Designing a minibinder against a Leptospira DUF7079 protein

The starting design is a 92-residue minibinder directed at a DUF7079 domain-containing protein from Leptospira. The target sequence shown may be one domain of that protein.

Target: MKTSERTVLWVVFSELYLDTALQEEDYSRIALVIAKSPFSIEDAKRIDKYEVFPLLQWNLLSAGGIWDSFDHKWLVESISKSFERRGRFGHFVVKIFYFIFEWMHKDAWQRIQFAYDAQVRHNDLPK

Starting design: DPRLSRDEAIYLLFRRKVRRLFGGYFDDGEIADLYRRYVASDDARSARGRFRLAFRVFRDMLDIFRGAPRYSRHIFRFVVTVLELALLRRLR

Modelled complex:
């Protein structure tokens, strides 16, 4: 029952779908949000793939997409509605859709992963 | 000449979009070359030409960003932007 913590990830992952060039500081900030969350990095990747990507990928495929931020209330409501309505067939369609467009996201998640691993090492306190 | 004024305006829109999508990856001279090669392309005159242009832009950007994959997530948006601006440039 981590709805509020999940929505924090939805908002931060929505930045991957804006029409802007992300910098290393952005990847580090995203990684920090994941590291502070109750979710593993692998869970975070699944949240993006199955919850954020299906809603927001269109912004990366159009010329007139959103520039600076998605409305948070709209985002939370839309993801919740989309995810709850998705059946087994819809879930399979998302897998195929992600397989086709995964190459667009690979570098960003590699950079997030690298920053996350570095932050987890720094946060491993001596016992 | 209204076409010259429109061409200048479209070039500035194109440059701003390239800077937003790809940051500083392209300098001003490179951006001007991309504009001439794609947005100003005569291929944009026909539907068949626009498909050829889209494919050429996509292929070229894939090749360019092979060494800089951080920008590859914007390639589709760039292709659509080129087509939109190329059409806008040729309106009446």
């Amino acid at each position: 029952m981590k709805t509020s913590e999940r929505t924090v990830l939805w908002v931060v992952f929505s930045e991957l779908y804006l029409d802007t060039a992300l910098q290393e500081e952005d990847y580090s900030r995203i990684a920090l949000v994941i590291a502070k969350s109750p979710f593993s990095i692998e869970d975070a990747k699944r949240i993006d793939k199955y919850e954020v990507f299906p809603l927001l990928q269109w912004n990366l495929l159009s010329a007139g997409g959103i520039w600076d931020s998605f409305d948070h209330k709209w985002l939370v409501e839309s993801i919740s509605k989309s995810f709850e309505r998705r059946g087994r067939f819809g879930h399979f369609v998302v897998k195929i859709f992600y397989f086709i467009f995964e190459w667009m996201h690979k570098d960003a998640w590699q950079r997030i992963q690298f920053a996350y691993d570095a932050q987890v090492r720094h946060n491993d306190l001596p016992k | 000449d209204p076409r010259l004024s429109r061409d200048e305006a479209i070039y500035l829109l194109f440059r701003r979009k390239v800077r937003r999508l790809f940051g500083g990856y392209f300098d001003d001279g490179e951006i001007a070359d991309l504009y001439r090669r794609y947005v100003a392309s005569d291929d944009a005159r026909s539907a068949r030409g626009r498909f050829r242009l889209a494919f050429r832009v996509f292929r070229d950007m894939l090749d360019i960003f092979r060494g800089a994959p951080r920008y590859s997530r914007h390639i589709f948006r760039f292709v659509v932007t080129v087509l939109e601006l190329a059409l806008l440039r040729r309106l009446r």

The binder meets the target mainly through helix 4 and the loop leading into it. Binder Phe76 rests among the target's Leu61, Phe101, Trp103 and Met104, while binder Arg77 joins Lys17 and Arg20 of helix 1 in forming salt bridges with the target's Asp19. Several binder side chains also hydrogen-bond to the target's backbone. Every structure and binding effect described here is a computational prediction, not a measurement.

Each mutant is made from the baseline, meaning the best binder so far, and is compared with it.

1. What happens on changing arginine 73 to glycine? This loop arginine hydrogen-bonds to the backbone of the target's Leu16, Leu18 and Thr20 and lies against Leu22 and Met104. Result: The substitution is predicted to weaken binding, and the starting design remains the baseline. The mutant cannot be placed reliably on the target. Glycine removes the side chain and may also make the loop too flexible.

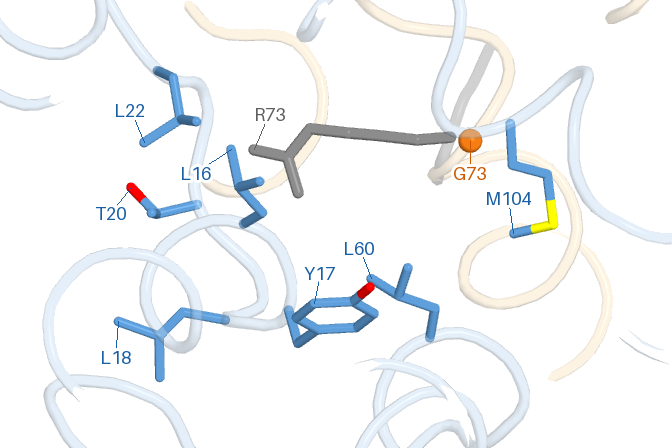
Arginine 73 to glycine, overlaid on the earlier design's pose, with the old side chain in gray, the new residue in orange and target residues including Leu16, Leu18, Thr20 and Leu22 in blue. Each close-up shows one of several predicted models, with close polar atoms joined by dashes; some don't hold up in repeat predictions, and the text doesn't count them.

2. How does arginine 73 to phenylalanine fare? It replaces the same arginine, which reaches the target's backbone at Leu16, Leu18 and Thr20. Result: Weaker binding is predicted, so Arg73 stays. No dependable pose emerges, but a rigid ring may fit poorly where a slender, flexible chain lay, and it cannot supply the same hydrogen bonds.

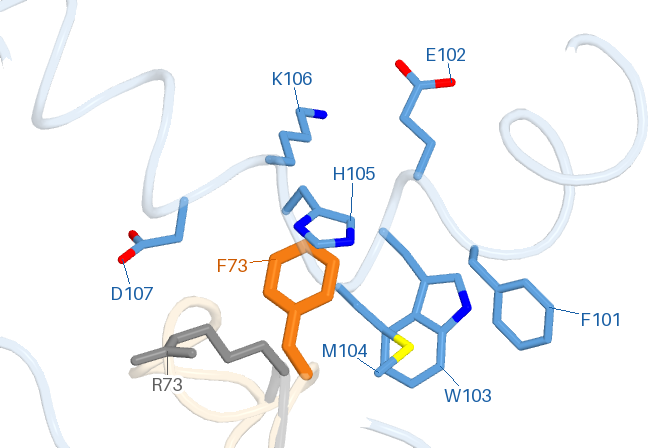
Arginine 73 to phenylalanine, overlaid on the earlier design's pose, with target residues Phe101 through Asp107.

3. What does serine 72 to proline do? The serine sits in the same loop, against the target's Trp103. Result: This mutant is predicted to bind more weakly and is set aside. Its position on the target is uncertain. Proline restricts the backbone and lacks an amide hydrogen, which could distort the approach to helix 4.

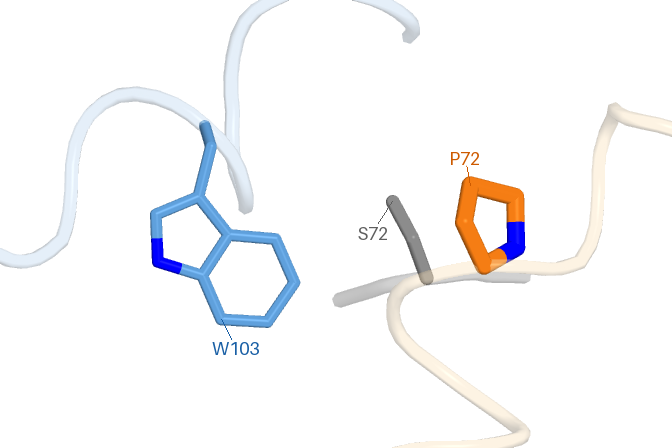
Serine 72 to proline, with the target's Trp103.

4. What follows from arginine 77 to lysine? From helix 4, the arginine forms a salt bridge with the target's Asp19, touches Ser62 and hydrogen-bonds to the backbone of Asn59 and Ser62. Result: The substitution is predicted to strengthen binding, and Lys77 enters the baseline. Lysine keeps the salt bridge and those hydrogen bonds, adds a bond to the backbone of the target's Gly64, and leans on Leu60 in place of Ser62. Its compact charged tip may fit this cluster of backbone groups more easily.

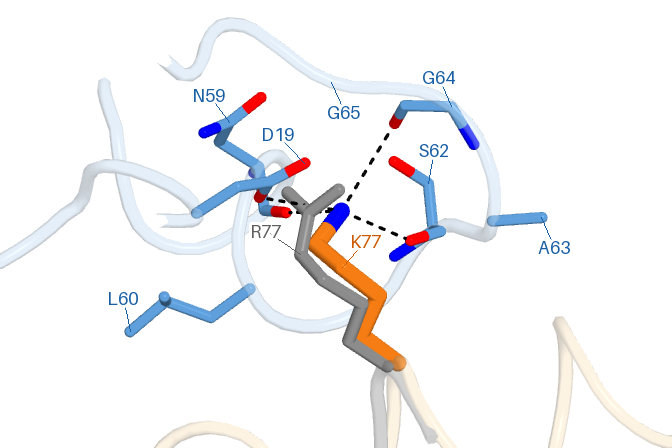
Arginine 77 to lysine, with the target's Asp19, Asn59, Leu60, Ser62 and Gly64.

5. What is the effect of leucine 21 to tyrosine? This helix 1 leucine rests against the target's Asp19. Result: Predicted binding strengthens, and Tyr21 is carried forward. The tyrosine still touches Asp19. Elsewhere, binder Arg20 gains contact with the target's Thr20, and binder His74 bonds to the backbone of Asp19. Binder Lys17 loses its salt bridge, while Arg73 and Lys77 lose their bonds to the target's Thr20 and Gly64, respectively. This mix of gains and losses offers no clear explanation.

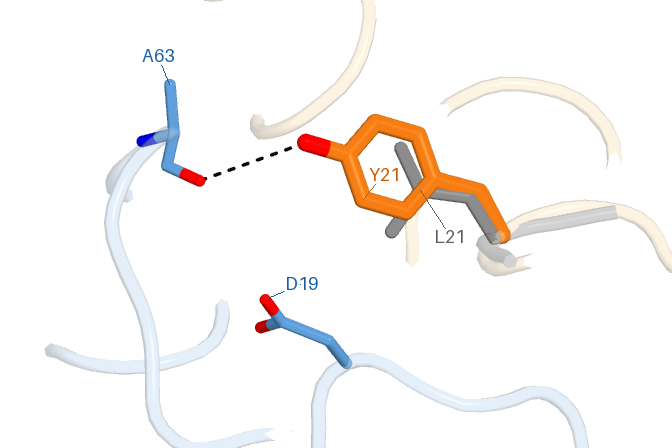
Leucine 21 to tyrosine, with the target's Asp19 and Ala63.

6. How do valine 57 to alanine and serine 72 to asparagine act together? The valine, in helix 3, has no lasting contact with the target, and the serine touches the target's Trp103. Result: The pair is predicted to strengthen binding, and both join the baseline. Ala57 makes no steady contact either, Asn72 stays against Trp103, and binder Arg73 loses a hydrogen bond to the target's Tyr27. The contacts do not account for the gain, and neither substitution can be credited alone.

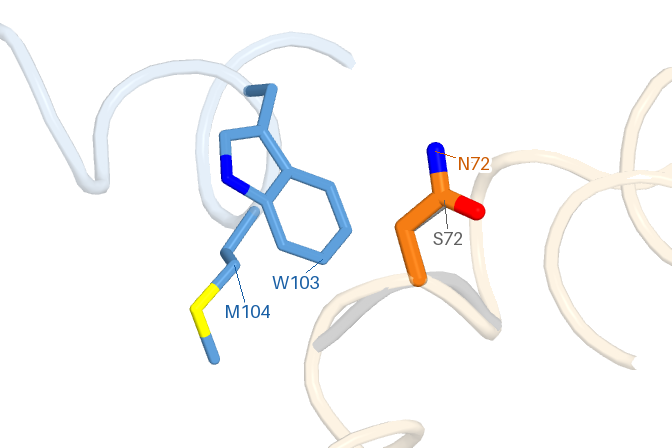
Serine 72 to asparagine, with the target's Trp103 and Met104.

7. What comes of histidine 74 to phenylalanine? This loop histidine hydrogen-bonds to the backbone of the target's Leu18 and Asp19 and lies against Asp19 and Thr20. Result: Binding is predicted to weaken, so His74 is retained. Phenylalanine touches the target's Asp19, Thr20, Ala21 and Leu60, and some neighbouring binder residues gain contacts, but the histidine's hydrogen bonds are gone. Wider packing probably does not repay the cost of covering polar backbone groups without giving them a partner.

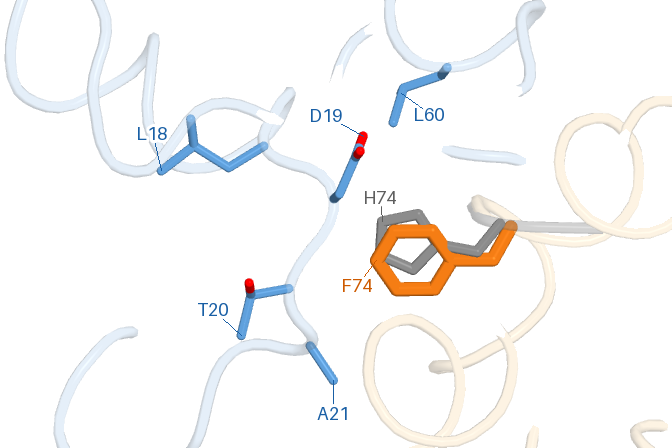
Histidine 74 to phenylalanine, with the target's Leu18, Asp19, Thr20, Ala21 and Leu60.

8. What if arginine 20 to glutamine, arginine 73 to alanine and valine 80 to alanine are combined? Binder Arg20 touches the target's Asp19, Thr20 and Trp67. Binder Arg73 bonds to the backbone of the target's Leu16 and touches Leu22 and Leu60, and Val80 in helix 4 meets the target's Ala63. Result: Predicted binding is about unchanged, and the baseline stands. Gln20 keeps Asp19 and Thr20 but loses Trp67, Ala73 only grazes the target, and Ala80 sits against the target's Ser62 and Ala63. Neither arginine seems indispensable in this setting, although gains and losses among the substitutions may cancel.

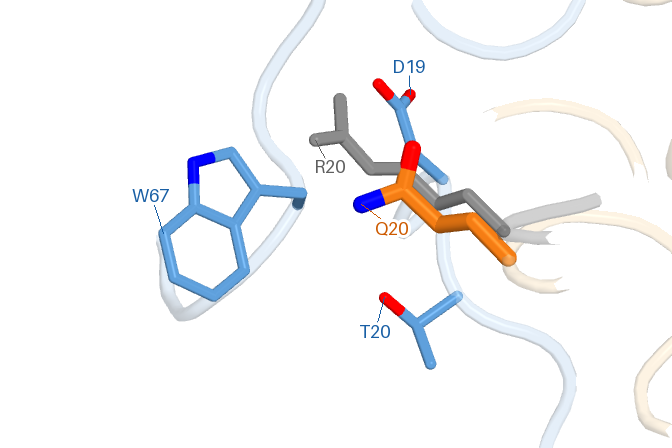
Arginine 20 to glutamine, with the target's Asp19, Thr20 and Trp67.

9. How does the binder respond to tyrosine 21 to glutamate with phenylalanine 76 to leucine? In the baseline, the tyrosine touches the target's Asp19 and bonds to the backbone of Ala63. The phenylalanine nestles among the target's Leu61, Phe101, Trp103 and Met104. Result: The pair is predicted to weaken binding greatly and is dropped. The mutant has no reliable pose. Glutamate may be repelled by Asp19, and leucine may match the hydrophobic patch less well, but their effects cannot be separated.

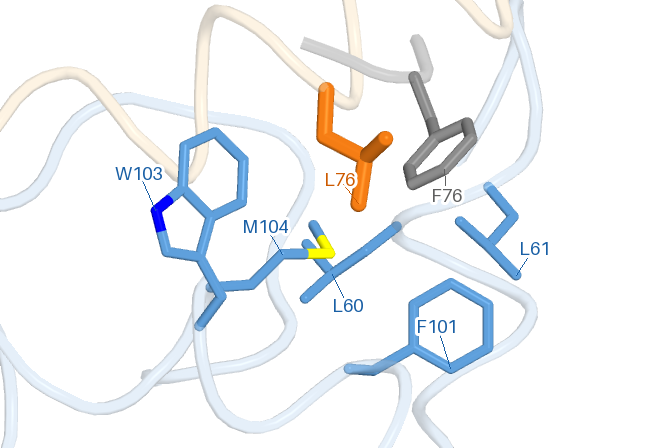
Phenylalanine 76 to leucine, with the target's Leu61, Phe101, Trp103 and Met104.

10. What do phenylalanine 58 to leucine and tyrosine 71 to valine bring? The phenylalanine reaches from helix 3 to the target's Trp103, and the loop tyrosine touches the target's Ala21. Result: Much weaker binding is predicted, and neither substitution is kept. How this mutant would sit is unclear. Trading aromatic rings for smaller side chains may remove support from the interface or from the binder's own fold, and either change could be responsible.

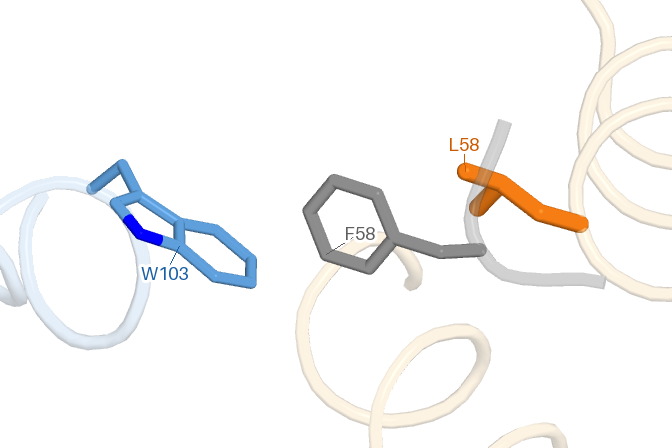
Phenylalanine 58 to leucine, with the target's Trp103.

11. What about arginine 70 to leucine with tyrosine 71 to histidine? This loop arginine bonds to the backbone of the target's Leu22 and lies near the like-charged Arg111. The tyrosine rests on the target's Ala21. Result: Predicted binding weakens sharply, leaving the baseline as it is. Leu70 touches the target's Asp107 and bonds through its own backbone to Arg111, while His71 only brushes Asp107. Binder Asn72 gains contacts, but binder Leu62, Pro69 and Phe76 lose theirs with the target's Trp103, Asp107 and Phe101, respectively. The loop seems to shift at a cost that outweighs any relief of charge repulsion.

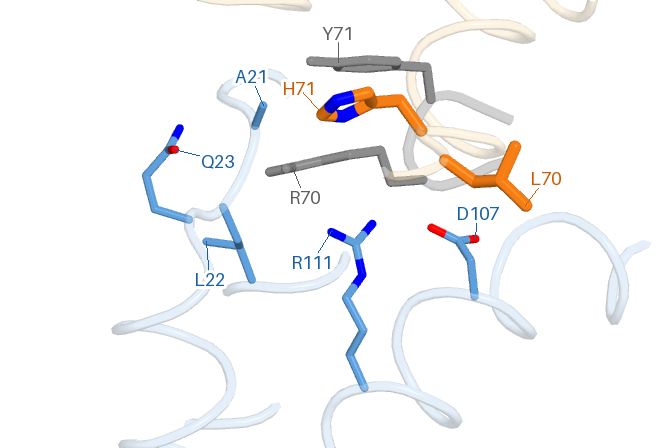
Arginine 70 to leucine and tyrosine 71 to histidine, with the target's Ala21, Leu22, Asp107 and Arg111.

12. Where do leucine 62 to methionine and asparagine 72 to aspartate lead? The helix 3 leucine and the loop asparagine both lie against the target's Trp103. Result: Together they are predicted to weaken binding by a wide margin, and they are not adopted. The new residues still touch Trp103, but binder Phe58 no longer does, and binder Tyr71 leaves the target's Ala21. A negative charge beside the largely nonpolar tryptophan may be costly, or the more flexible methionine may loosen the packing there.

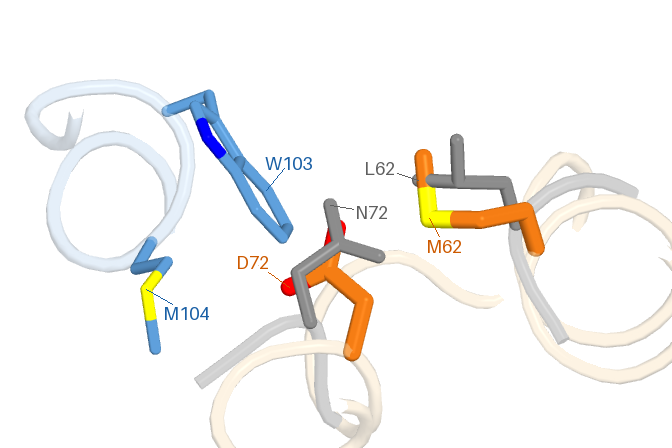
Asparagine 72 to aspartate and leucine 62 to methionine, with the target's Trp103 and Met104.

13. What happens with proline 69 to alanine? This loop proline touches the target's Asp107. Result: The substitution is predicted to weaken binding, so Pro69 remains. Alanine keeps the Asp107 contact, yet binder Lys17 loses its bond to the backbone of the target's Ala63, and binder Tyr71 parts from the target's Ala21. Proline's value may lie in holding the loop in shape.

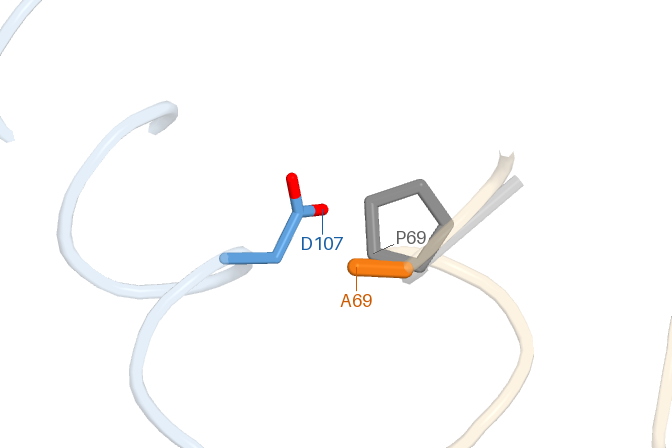
Proline 69 to alanine, with the target's Asp107.

14. How does arginine 70 to asparagine compare with the baseline? The arginine bonds to the backbone of the target's Leu22 and sits close to the target's Arg111. Result: A large loss of binding is predicted, and the mutant is discarded. It has no trustworthy pose from which to read a cause. Removing the positive charge is evidently not enough to help, and the short asparagine may favor a different loop shape.

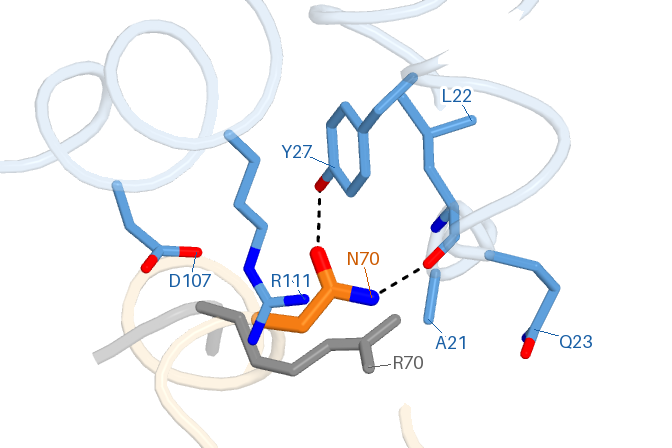
Arginine 70 to asparagine, with the target's Leu22, Gln23, Asp107 and Arg111.

15. What is the joint effect of leucine 13 to tyrosine, tyrosine 21 to methionine and lysine 77 to arginine? Binder Leu13, in helix 1, makes no steady contact, while Tyr21 touches the target's Asp19 and bonds to the backbone of Ala63. Binder Lys77 forms a salt bridge with Asp19, touches the target's Asn59 and Leu60, and bonds to the backbone of Asn59 and Ser62. Result: Binding is predicted to stay roughly level, and the baseline is kept. Tyr13 has no lasting contact, and Met21 only skims the target. Arg77 gains hydrogen bonds to the target's Asn59 and Gly64 but lacks the salt bridge, while binder Lys17 and Arg20 rearrange their contacts. These shifts may offset one another.

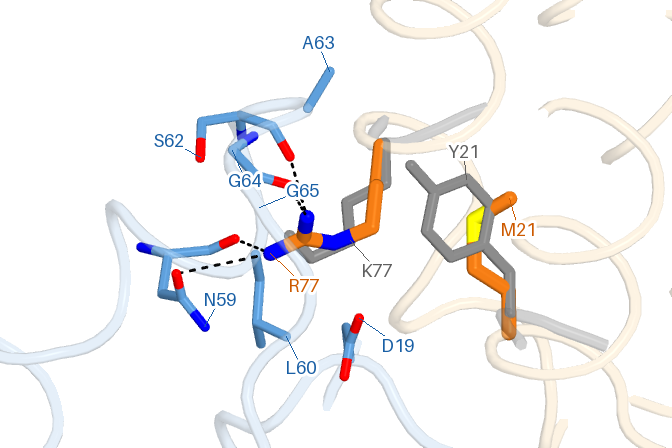
Lysine 77 to arginine and tyrosine 21 to methionine, with the target's Asp19, Asn59, Ser62, Ala63 and Gly64.

16. How do arginine 20 to tryptophan, proline 69 to leucine and arginine 70 to lysine fare together? Binder Arg20 lies against the target's Asp19, Thr20 and Trp67, Pro69 meets the target's Asp107, and Arg70 bonds to the backbone of the target's Leu22. Result: The combination is predicted to weaken binding severely, and none of it is carried forward. The mutant cannot be positioned with confidence. Tryptophan may crowd its site, or the other substitutions may reshape the loop, but no single cause can be assigned.

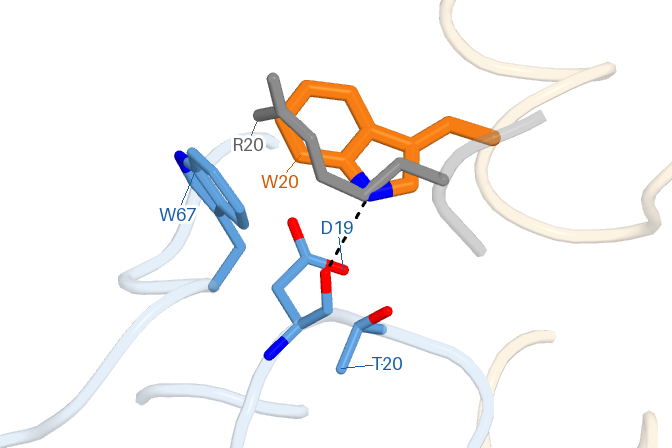
Arginine 20 to tryptophan, with the target's Asp19, Thr20 and Trp67.

17. What follows from glycine 23 to aspartate, arginine 70 to glutamine and phenylalanine 76 to isoleucine? The loop glycine has no persistent target contact. The arginine bonds to the backbone of the target's Leu22 and lies near Arg111, and the phenylalanine touches the target's Leu61, Phe101, Trp103 and Met104. Result: This mutant is predicted to strengthen binding and becomes the baseline. Binder Asp23 hydrogen-bonds to the target's Gln23, the backbone of binder Gln70 bonds to the target's Asp107, and Ile76 keeps the phenylalanine's partners. Binder Ile75 and Val80 gain contact with the target's Trp103 and Ser62, respectively. New hydrogen bonds, less repulsion from Arg111 and added packing may all contribute, though none of the substitutions is tested alone.

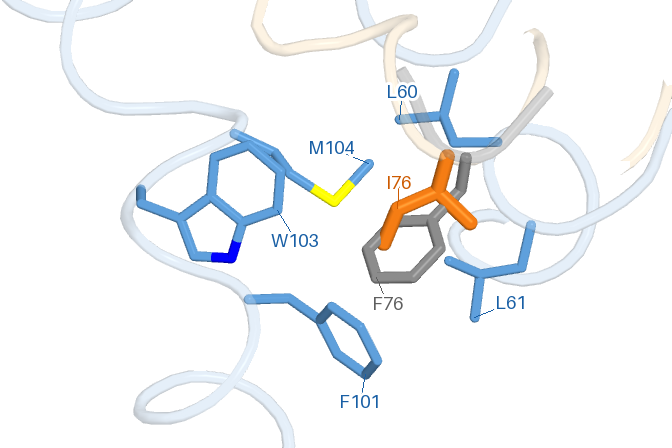
Phenylalanine 76 to isoleucine, with the target's Leu61, Phe101, Trp103 and Met104.

Mutant 17 is the best design overall. It is predicted to bind far more strongly than the starting design, and its interface is modelled with confidence. It carries leucine 21 to tyrosine, glycine 23 to aspartate, valine 57 to alanine, arginine 70 to glutamine, serine 72 to asparagine, phenylalanine 76 to isoleucine and arginine 77 to lysine.

Final design: DPRLSRDEAIYLLFRRKVRRYFDGYFDDGEIADLYRRYVASDDARSARGRFRLAFRAFRDMLDIFRGAPQYNRHIIKFVVTVLELALLRRLR

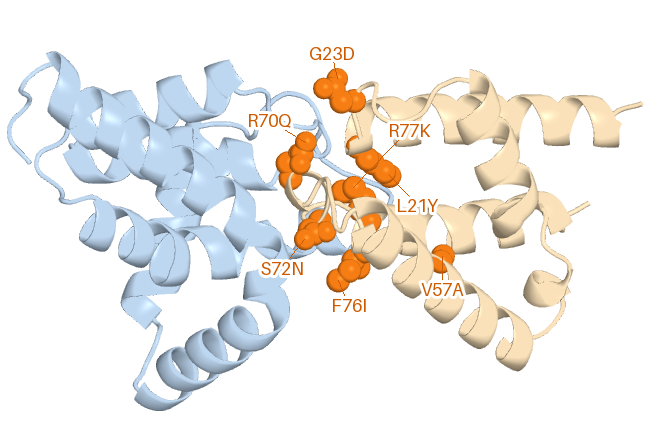
The whole final complex, with the target in pale blue, the binder in pale orange and the side chains that differ from the start as orange spheres.

What does this target want from a binder? Around the target's Asp19 and the nearby exposed backbone, the predictions favor hydrogen bonding and positive charge: lysine at binder position 77, histidine at 74 and tyrosine at 21. Arginine at 73 is preferred to glycine or phenylalanine, although alanine is tolerated there in one combination.

At the patch around the target's Trp103, the predictions favor hydrophobic cover from binder Ile76 or Phe76, supported by Phe58, Leu62 and Ile75, with a neutral Asn72 alongside. Near the target's Asp107 and Arg111, they favor keeping binder Pro69 and placing glutamine or arginine at 70. Binder Asp23 offers a hydrogen bond to the target's Gln23. The support for Asp23, Gln70, Asn72 and Ile76 comes only from combined substitutions.

The predictions argue against proline at binder position 72, phenylalanine at 74, alanine at 69 and asparagine at 70. Less certainly, since the substitutions come in groups, they disfavor acidic residues at 21 and 72, smaller replacements for the rings at 58 and 71, leucine or lysine at 70, leucine at 76 and tryptophan at 20.